# A helical binder across the helix and sheet of a winged helix-turn-helix protein

The surface covered by this binder runs along a helix, over neighbouring strands and out to the loops beyond them. It belongs to a winged helix-turn-helix domain-containing protein from Parabacteroides, and the binder is a 71-residue miniprotein that meets it with two helices.

Target sequence: MIQTEEKLEILKQLEKQSNDPDIHIFSPHLLFEKSTKTLKYNGETIKLTRQQQQLLVAFCNAPENTCSINDLCNLVWKGCTVEENTIQQAISRLNITLKPLGLYIQYEFKDSYKLMFIEN

Starting binder sequence: NNLLEEAEAEAEEDEMLLSYASSKIILLLRRLKRARGDERRVRRIIRAIEKSLDFYVMVKARKAARRAARQ

Backbone model:
């Protein structure tokens, strides 16, 4: 039937997307597309600075969404050594945008940070 | 002015619901792969996918009807 054929086509397309490592889905409301560095909440693009986009890419690519200070220096500050306070401030500014969406970057032991999803 | 605001709100709602449903189905498809061998869990996930897919199709049809009405 027409509705059944349409459903199968939609499901086929969504299954293809489900195998795409580029698309990082945090919840039905929130996803990040790594190649375009685009964060979407309920289909709307959230405005991010270039540095904020680079931070999210780094965390989404990292095992357990955890980045050391060295990882962040290499990936976001182009290998330059920066003070920890600089990194802390950049993460704090990004968290202002992320927290209303249910995301939060938290300091972890061993001088690292972890991207957490916290449902609101 | 009021009609334009209403049309924009309807379009936003439809896009939000399609985005939500598609993301939910993708998450459920990934969970289905991990549930291999657990028959009860597989059945629950399939039912959730079917419900979300029915909803997706309904919203898509509503979006098309609203777009046609504005033409």
């Amino acid at each position: 039937m027409i509705q059944t054929e349409e459903k199968l086509e939609i499901l086929k397309q969504l299954e293809k997307q489900s195998n795409d490592p580029d698309i990082h889905i945090f919840s039905p409301h929130l996803l990040f597309e790594k190649s375009t560095k685009t964060l979407k909440y309920n289909g709307e693009t959230i405005k991010l600075t270039r540095q904020q986009q680079q931070l999210l890419v780094a965390f989404c690519n990292a095992p357990e969404n955890t980045c050391s200070i060295n990882d962040l220096c290499n990936l976001v500050w182009k290998g330059c050594t920066v003070e920890e306070n600089t990194i802390q401030q950049a993460i704090s500014r990004l968290n202002i945008t992320l927290k209303p969406l249910g995301l939060y970057i938290q300091y972890e032991f061993k001088d690292s940070y972890k991207l957490m999803f916290i449902e609101n | 002015n009021n009609l334009l605001e209403e049309a924009e709100a309807e379009a936003e709602e439809d896009e939000m619901l399609l985005s939500y449903a598609s993301s939910k189905i993708i998450l459920l498809l990934r969970r289905l792969k991990r549930a291999r061998g657990d028959e009860r869990r597989v059945r629950r996930i399939i039912r959730a996918i079917e419900k979300s897919l029915d909803f997706y199709v309904m919203v898509k049809a509503r979006k098309a009807a609203r777009r046609a009405a504005r033409q």

The binder's first helix crosses Leu14 on the target helix and Ile25 on a target strand, reaching the target loops at Pro28 and Asn42. Its second helix lies against the target's Glu6, Lys7 and Ile10.

All structures and binding outcomes here are computer predictions, not measurements. Each mutant carries two substitutions in the binder and is compared with the parent sequence, the best design up to that point.

## The first helix and the target's loops

The first mutant changes Met16 to Tyr and Ile25 to Phe, and the modelled interaction gets much weaker. Tyr16 adds hydrogen bonds to the target's His29 and Asn42, and Phe25 reaches target Leu11 as well as Leu14. However, binder residues Ser22 and Ile26 lose contact with Leu14, suggesting that the rings disturb the fit around it.

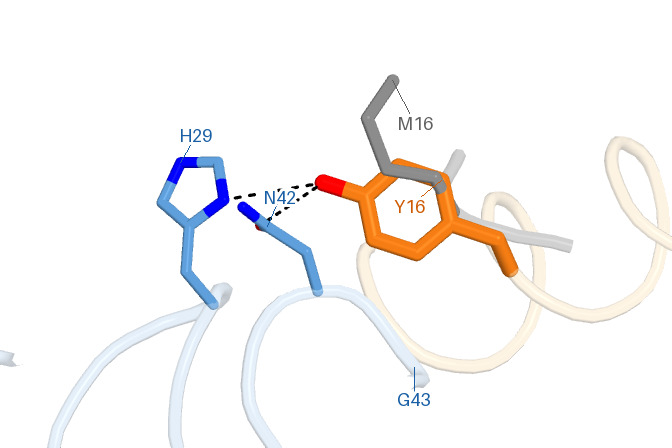
Met16 to Tyr, with the old side chain in gray, the new one in orange and the target's His29, Asn42 and Gly43 in blue. Here and below, any dashes link polar atoms that lie close in one sampled model; some don't hold up in repeat predictions, and the text doesn't count them.

Changing Glu12 to Arg and Glu50 to Leu gives a predicted gain. Glu12 sits close to the target's Glu44, acid against acid, whereas Arg12 only grazes it. Position 50 has no lasting target contact in either form, and the binder's Val57 picks up target Gln3. Relief of charge repulsion is a plausible cause, though neither substitution is tested alone. This mutant becomes the parent sequence.

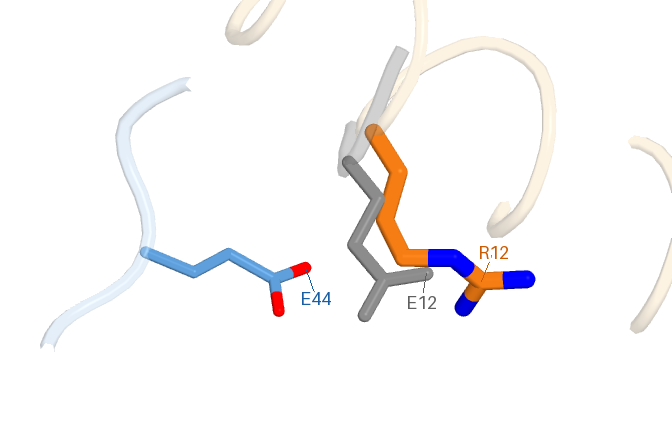
Glu12 to Arg beside the target's Glu44.

With Tyr20 to Phe and Ile26 to Val, the design is a poorer predicted binder. Phe20 still rests on the target's Pro28 and His29, and Val26 keeps target Leu14, Gln17, Ser18 and Ile25. The binder's Ser19 loses its hydrogen bond to the backbone of target Gly43. Trimming a hydroxyl and a methyl group may loosen the fit without changing either residue's partners.

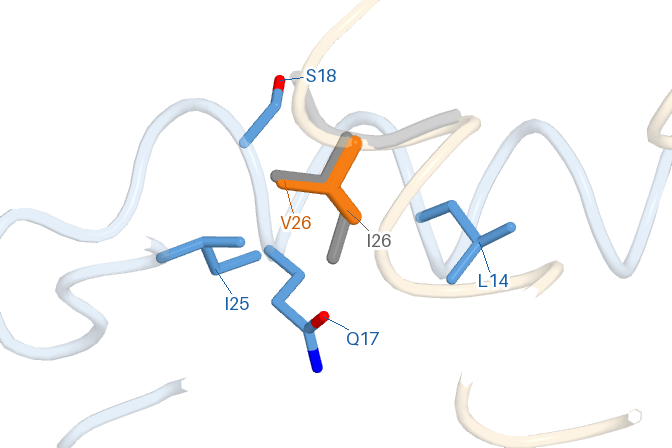
Ile26 to Val among the target's Leu14, Gln17, Ser18 and Ile25.

## Packing along the target helix and strands

Leu27 to Met together with Leu53 to Gln brings a large predicted loss, and the binder can no longer be placed reliably. In the parent sequence, Leu27 covers the target's Ile25, Ser27 and Pro28, while Leu53 lies against target Lys7 and Ile10. A polar amide may be ill suited to the latter patch, but there are no trustworthy new contacts to confirm this.

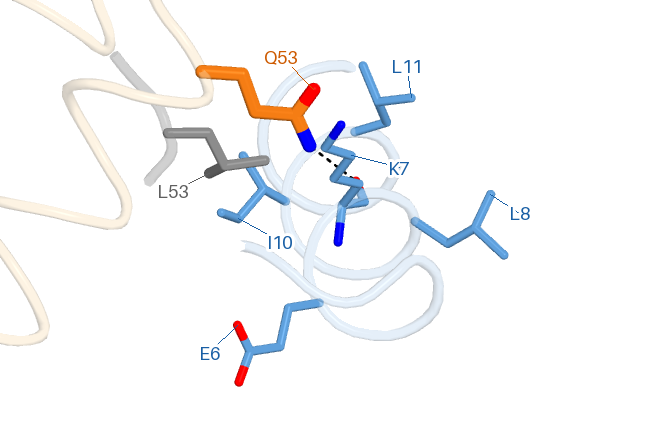
Leu53 to Gln, with the target's Lys7, Ile10 and Leu11.

The modelled interaction also becomes far weaker with Ser22 to Leu and Ile25 to Tyr, again with an uncertain binding position. Both original side chains touch the target's Leu14. Enlarging them together may crowd it, which would agree with the earlier Phe25 mutant.

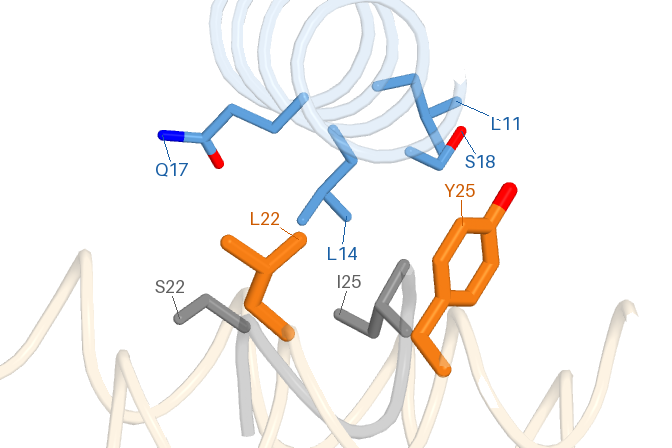
Ile25 to Tyr and Ser22 to Leu near the target's Leu11, Leu14, Gln17 and Ser18.

Substituting Met16 to His and Ser23 to Met weakens predicted binding. His16 stays on the target's Asn42, while Met23 extends serine's contacts with target Ile25 and Pro28 to His29 and Leu31. Elsewhere the Ser19 bond to target Gly43 disappears, and the binder's Leu29 leaves target Leu11 and Ser18. The longer reach may come at the cost of shifting the helix.

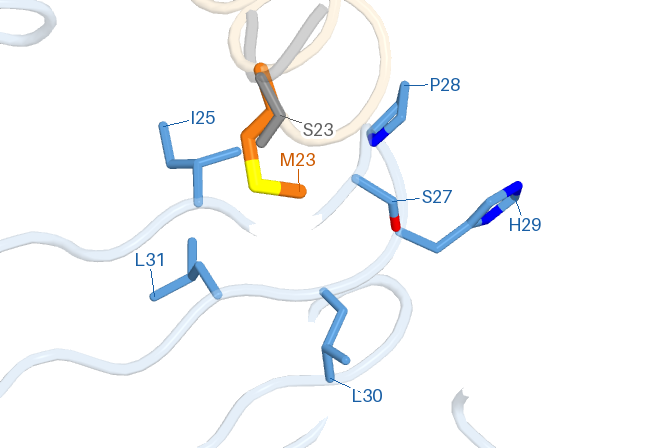
Ser23 to Met, with the target's Ile25, Pro28, His29 and Leu31.

## The second helix and the target's Lys7

The mutant with Leu53 to Tyr and Val57 to Ala is a much poorer predicted binder. Tyr53 retains the target's Lys7 and Ile10, adds Leu11 and hydrogen-bonds to the Lys7 backbone. Ala57, however, gives up valine's packing on target Gln3 and Lys7, and the binder's Leu29 loses Leu11. The new bond apparently cannot make up for the disrupted packing.

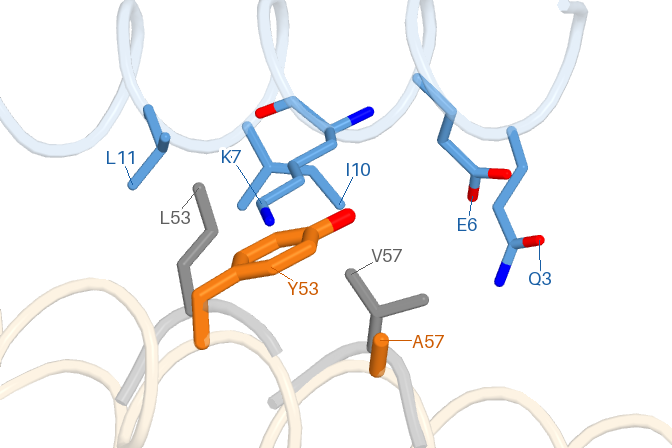
Leu53 to Tyr and Val57 to Ala facing the target's Gln3, Lys7, Ile10 and Leu11.

Another large predicted loss follows Lys33 to Asn and Leu53 to Gly. Lys33 hydrogen-bonds to the target's Ser18 and Asn19, but the shorter asparagine scarcely reaches Asn19. Gly53 loses target Ile10 and only brushes Lys7 and Leu11. Glycine also tends to destabilize helices, so both binder helices probably give up support.

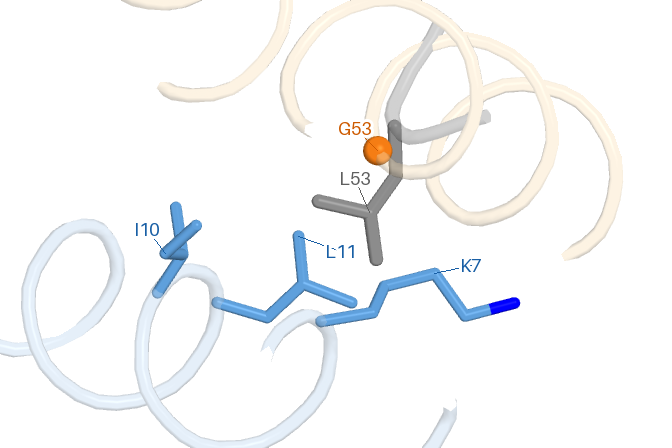
Leu53 to Gly opposite the target's Lys7, Ile10 and Leu11.

Leu53 to Val and Val57 to Leu, an exchange of side chains, makes the modelled interaction weaker. Val53 trades the target's Ile10 for Leu11, while Leu57 spreads over target Ile2, Glu6, Lys7 and Ile10. The binder's Leu29 loses target Leu11 and Ser18, and the Ser19 backbone bond to the target goes too. The placement of hydrophobic bulk seems to matter even when its total is unchanged.

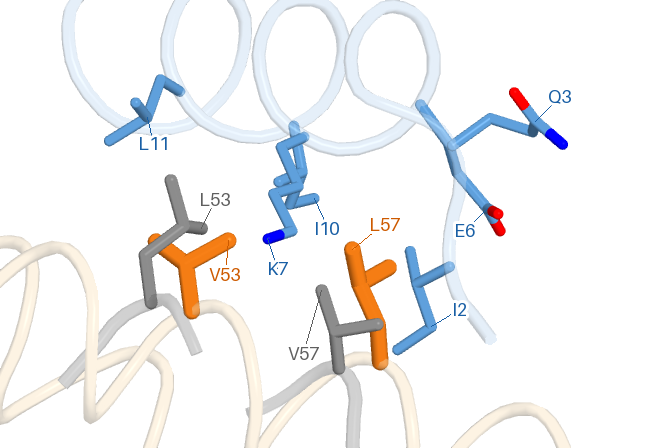
Val57 to Leu and Leu53 to Val along the target's Ile2, Glu6, Lys7, Ile10 and Leu11.

## Around the target's Leu14 and Ile10

Predicted binding falls with Tyr20 to Gln and Ile26 to Lys. Gln20 gives up the ring's packing on the target's Pro28 and forms hydrogen bonds to His29 and Asn42. Lys26 keeps isoleucine's partners and bonds to target Gln17, but brings a charge near target Leu14 and Ile25. These polar bonds may not repay the cost of shedding water.

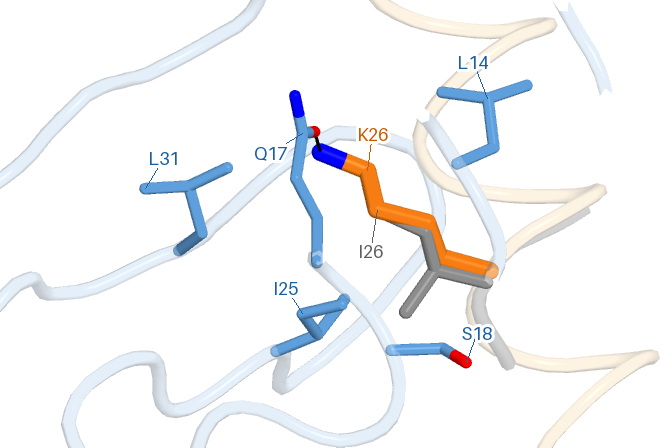
Ile26 to Lys amid the target's Leu14, Gln17, Ser18 and Ile25.

The pair Ile25 to Val and Lys60 to Tyr yields a poorer predicted binder. Val25 still touches the target's Leu14, although the binder's Ser22 no longer does. Tyr60 finds no stable partner in place of lysine's salt bridge with target Glu6. Either the missing charge pair or the thinner packing could be responsible.

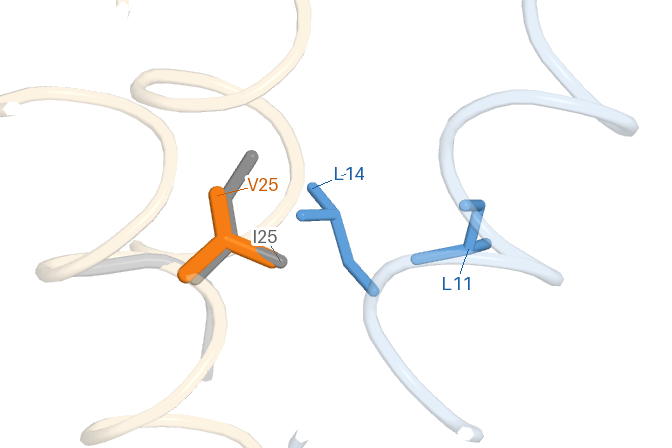
Ile25 to Val next to the target's Leu11 and Leu14.

With Met16 to Ile and Tyr56 to Asp, the modelled interaction weakens sharply. Ile16 packs against the target's Asn42 as methionine does, but Asp56 abandons tyrosine's contact with target Ile10. The salt bridge from binder Lys60 to target Glu6 also breaks. The contacts point toward position 56, where a short acid is a poor cover for a hydrophobic side chain.

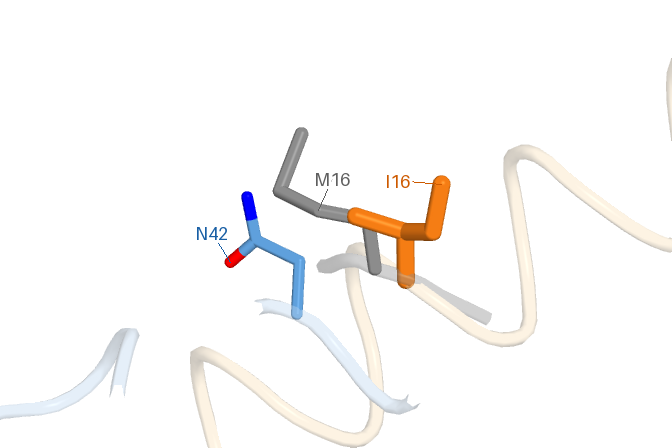
Met16 to Ile beside the target's Asn42.

Met16 to Gly with Ile26 to Met leaves predicted binding essentially unchanged, and the parent sequence is kept. Gly16 almost loses the target's Asn42, while Met26 preserves contact with target Leu14, Gln17, Ser18 and Ile25. Unless the two effects cancel, the Met16 side chain contributes little and methionine is an adequate substitute at position 26.

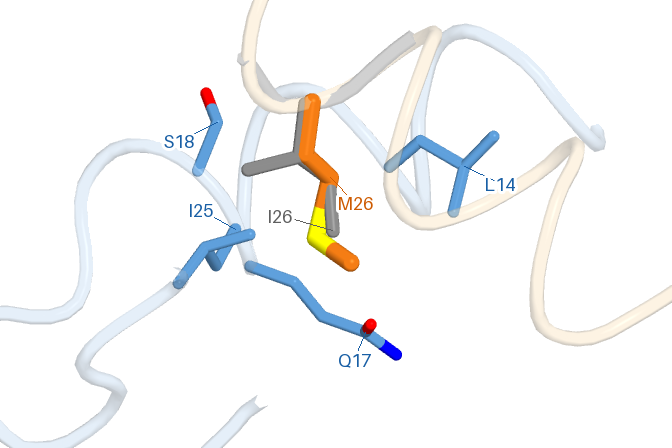
Ile26 to Met against the target's Leu14, Gln17, Ser18 and Ile25.

## The target's sheet and the Asn42 to Glu44 loop

Glu15 to Lys combined with Ser23 to Ile makes the modelled interaction stronger. The binder's Glu15 has no persistent target contact, whereas Lys15 lies on target Gly43 and Glu44 and forms a salt bridge with the latter. Ile23 keeps target Ile25 and Pro28 and adds Leu31, though the binder's Lys24 and Leu27 lose Pro28. Unlike in the Met23 mutant, the Ser19 bond to target Gly43 survives. Charge pairing and compact hydrophobic packing may both help, and both substitutions enter the parent sequence.

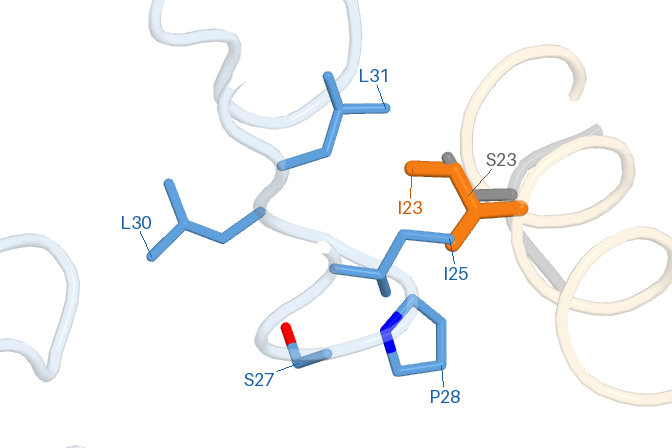
Ser23 to Ile over the target's Ile25, Pro28 and Leu31.

Next, Ile26 to Leu and Leu27 to Tyr produce a large predicted loss. Leu26 has the same partners as isoleucine, and Tyr27 reaches beyond the target's Ile25 to Ser27 and Pro28. The binder's Lys15, however, loses its packing on the target loop and its salt bridge with Glu44. The altered packing may shift the helix enough to break that distant pair.

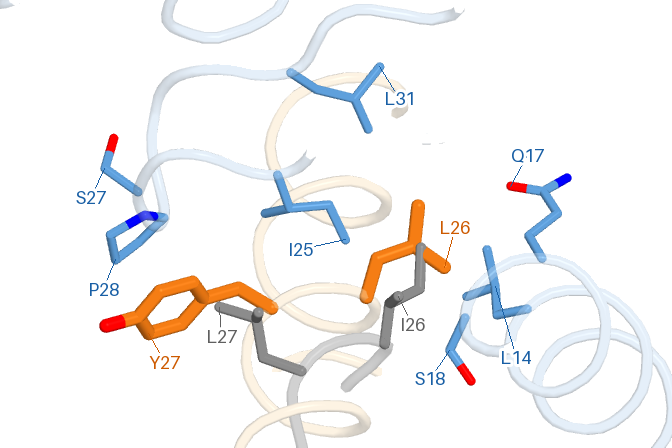
Ile26 to Leu and Leu27 to Tyr, with the target's Leu14, Ile25, Ser27 and Pro28.

Met16 to Lys with Asp54 to Tyr is a far poorer predicted binder, with no dependable bound arrangement. In the parent sequence, Met16 touches the target's Asn42 and Asp54 forms a salt bridge with target Lys7. Tyrosine cannot supply that charge, a plausible cause, although Lys16 may also contribute.

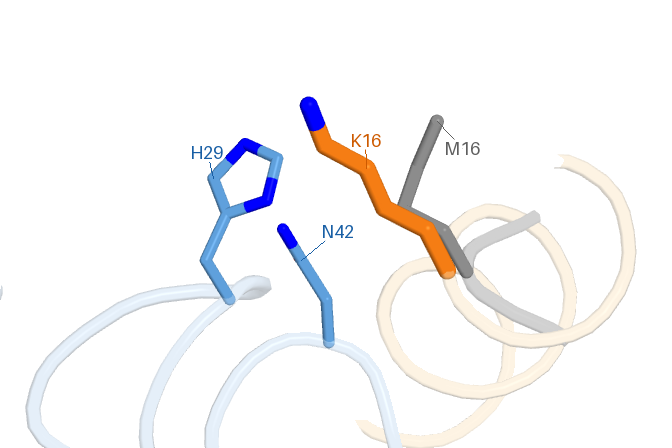
Met16 to Lys, laid onto the parent sequence's pose, near the target's His29 and Asn42.

## What the surface asks of a binder

The best design carries Glu12 to Arg, Glu15 to Lys, Ser23 to Ile and Glu50 to Leu. It is a far better predicted binder than the starting design, and its interface is modelled with confidence.

Final binder sequence: NNLLEEAEAEAREDKMLLSYASIKIILLLRRLKRARGDERRVRRIIRAILKSLDFYVMVKARKAARRAARQ

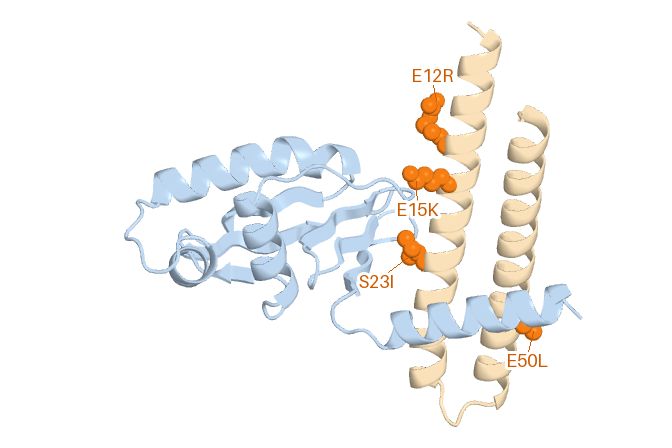
The whole final complex, with the target in pale blue, the binder in pale orange and the side chains that differ from the start as orange spheres.

Because substitutions come in pairs, preferences at single positions remain inferences. The predictions favor a closely fitted hydrophobic centre, with the binder's Ser22, Ile25, Ile26 and Leu29 around target Leu14, and its Ile23 and Leu27 on the target's strands. Binder Tyr20 covers target Pro28, while Leu53, Tyr56 and Val57 cover the stretch around target Lys7 and Ile10.

At the edges they favor complementary charges: binder Lys15 opposite target Glu44, Asp54 opposite Lys7, and Lys60 opposite Glu6, with no acid at binder position 12. The favored design also keeps hydrogen bonds from its Ser19, Arg30 and Lys33 to the target.

The predictions weigh against aromatic rings at binder positions 25, 27 and 53, polar replacements at 20, 26, 53 and 56, and smaller side chains at 53 and 57. They favor added contacts only where the surrounding packing and salt bridges stay largely in place.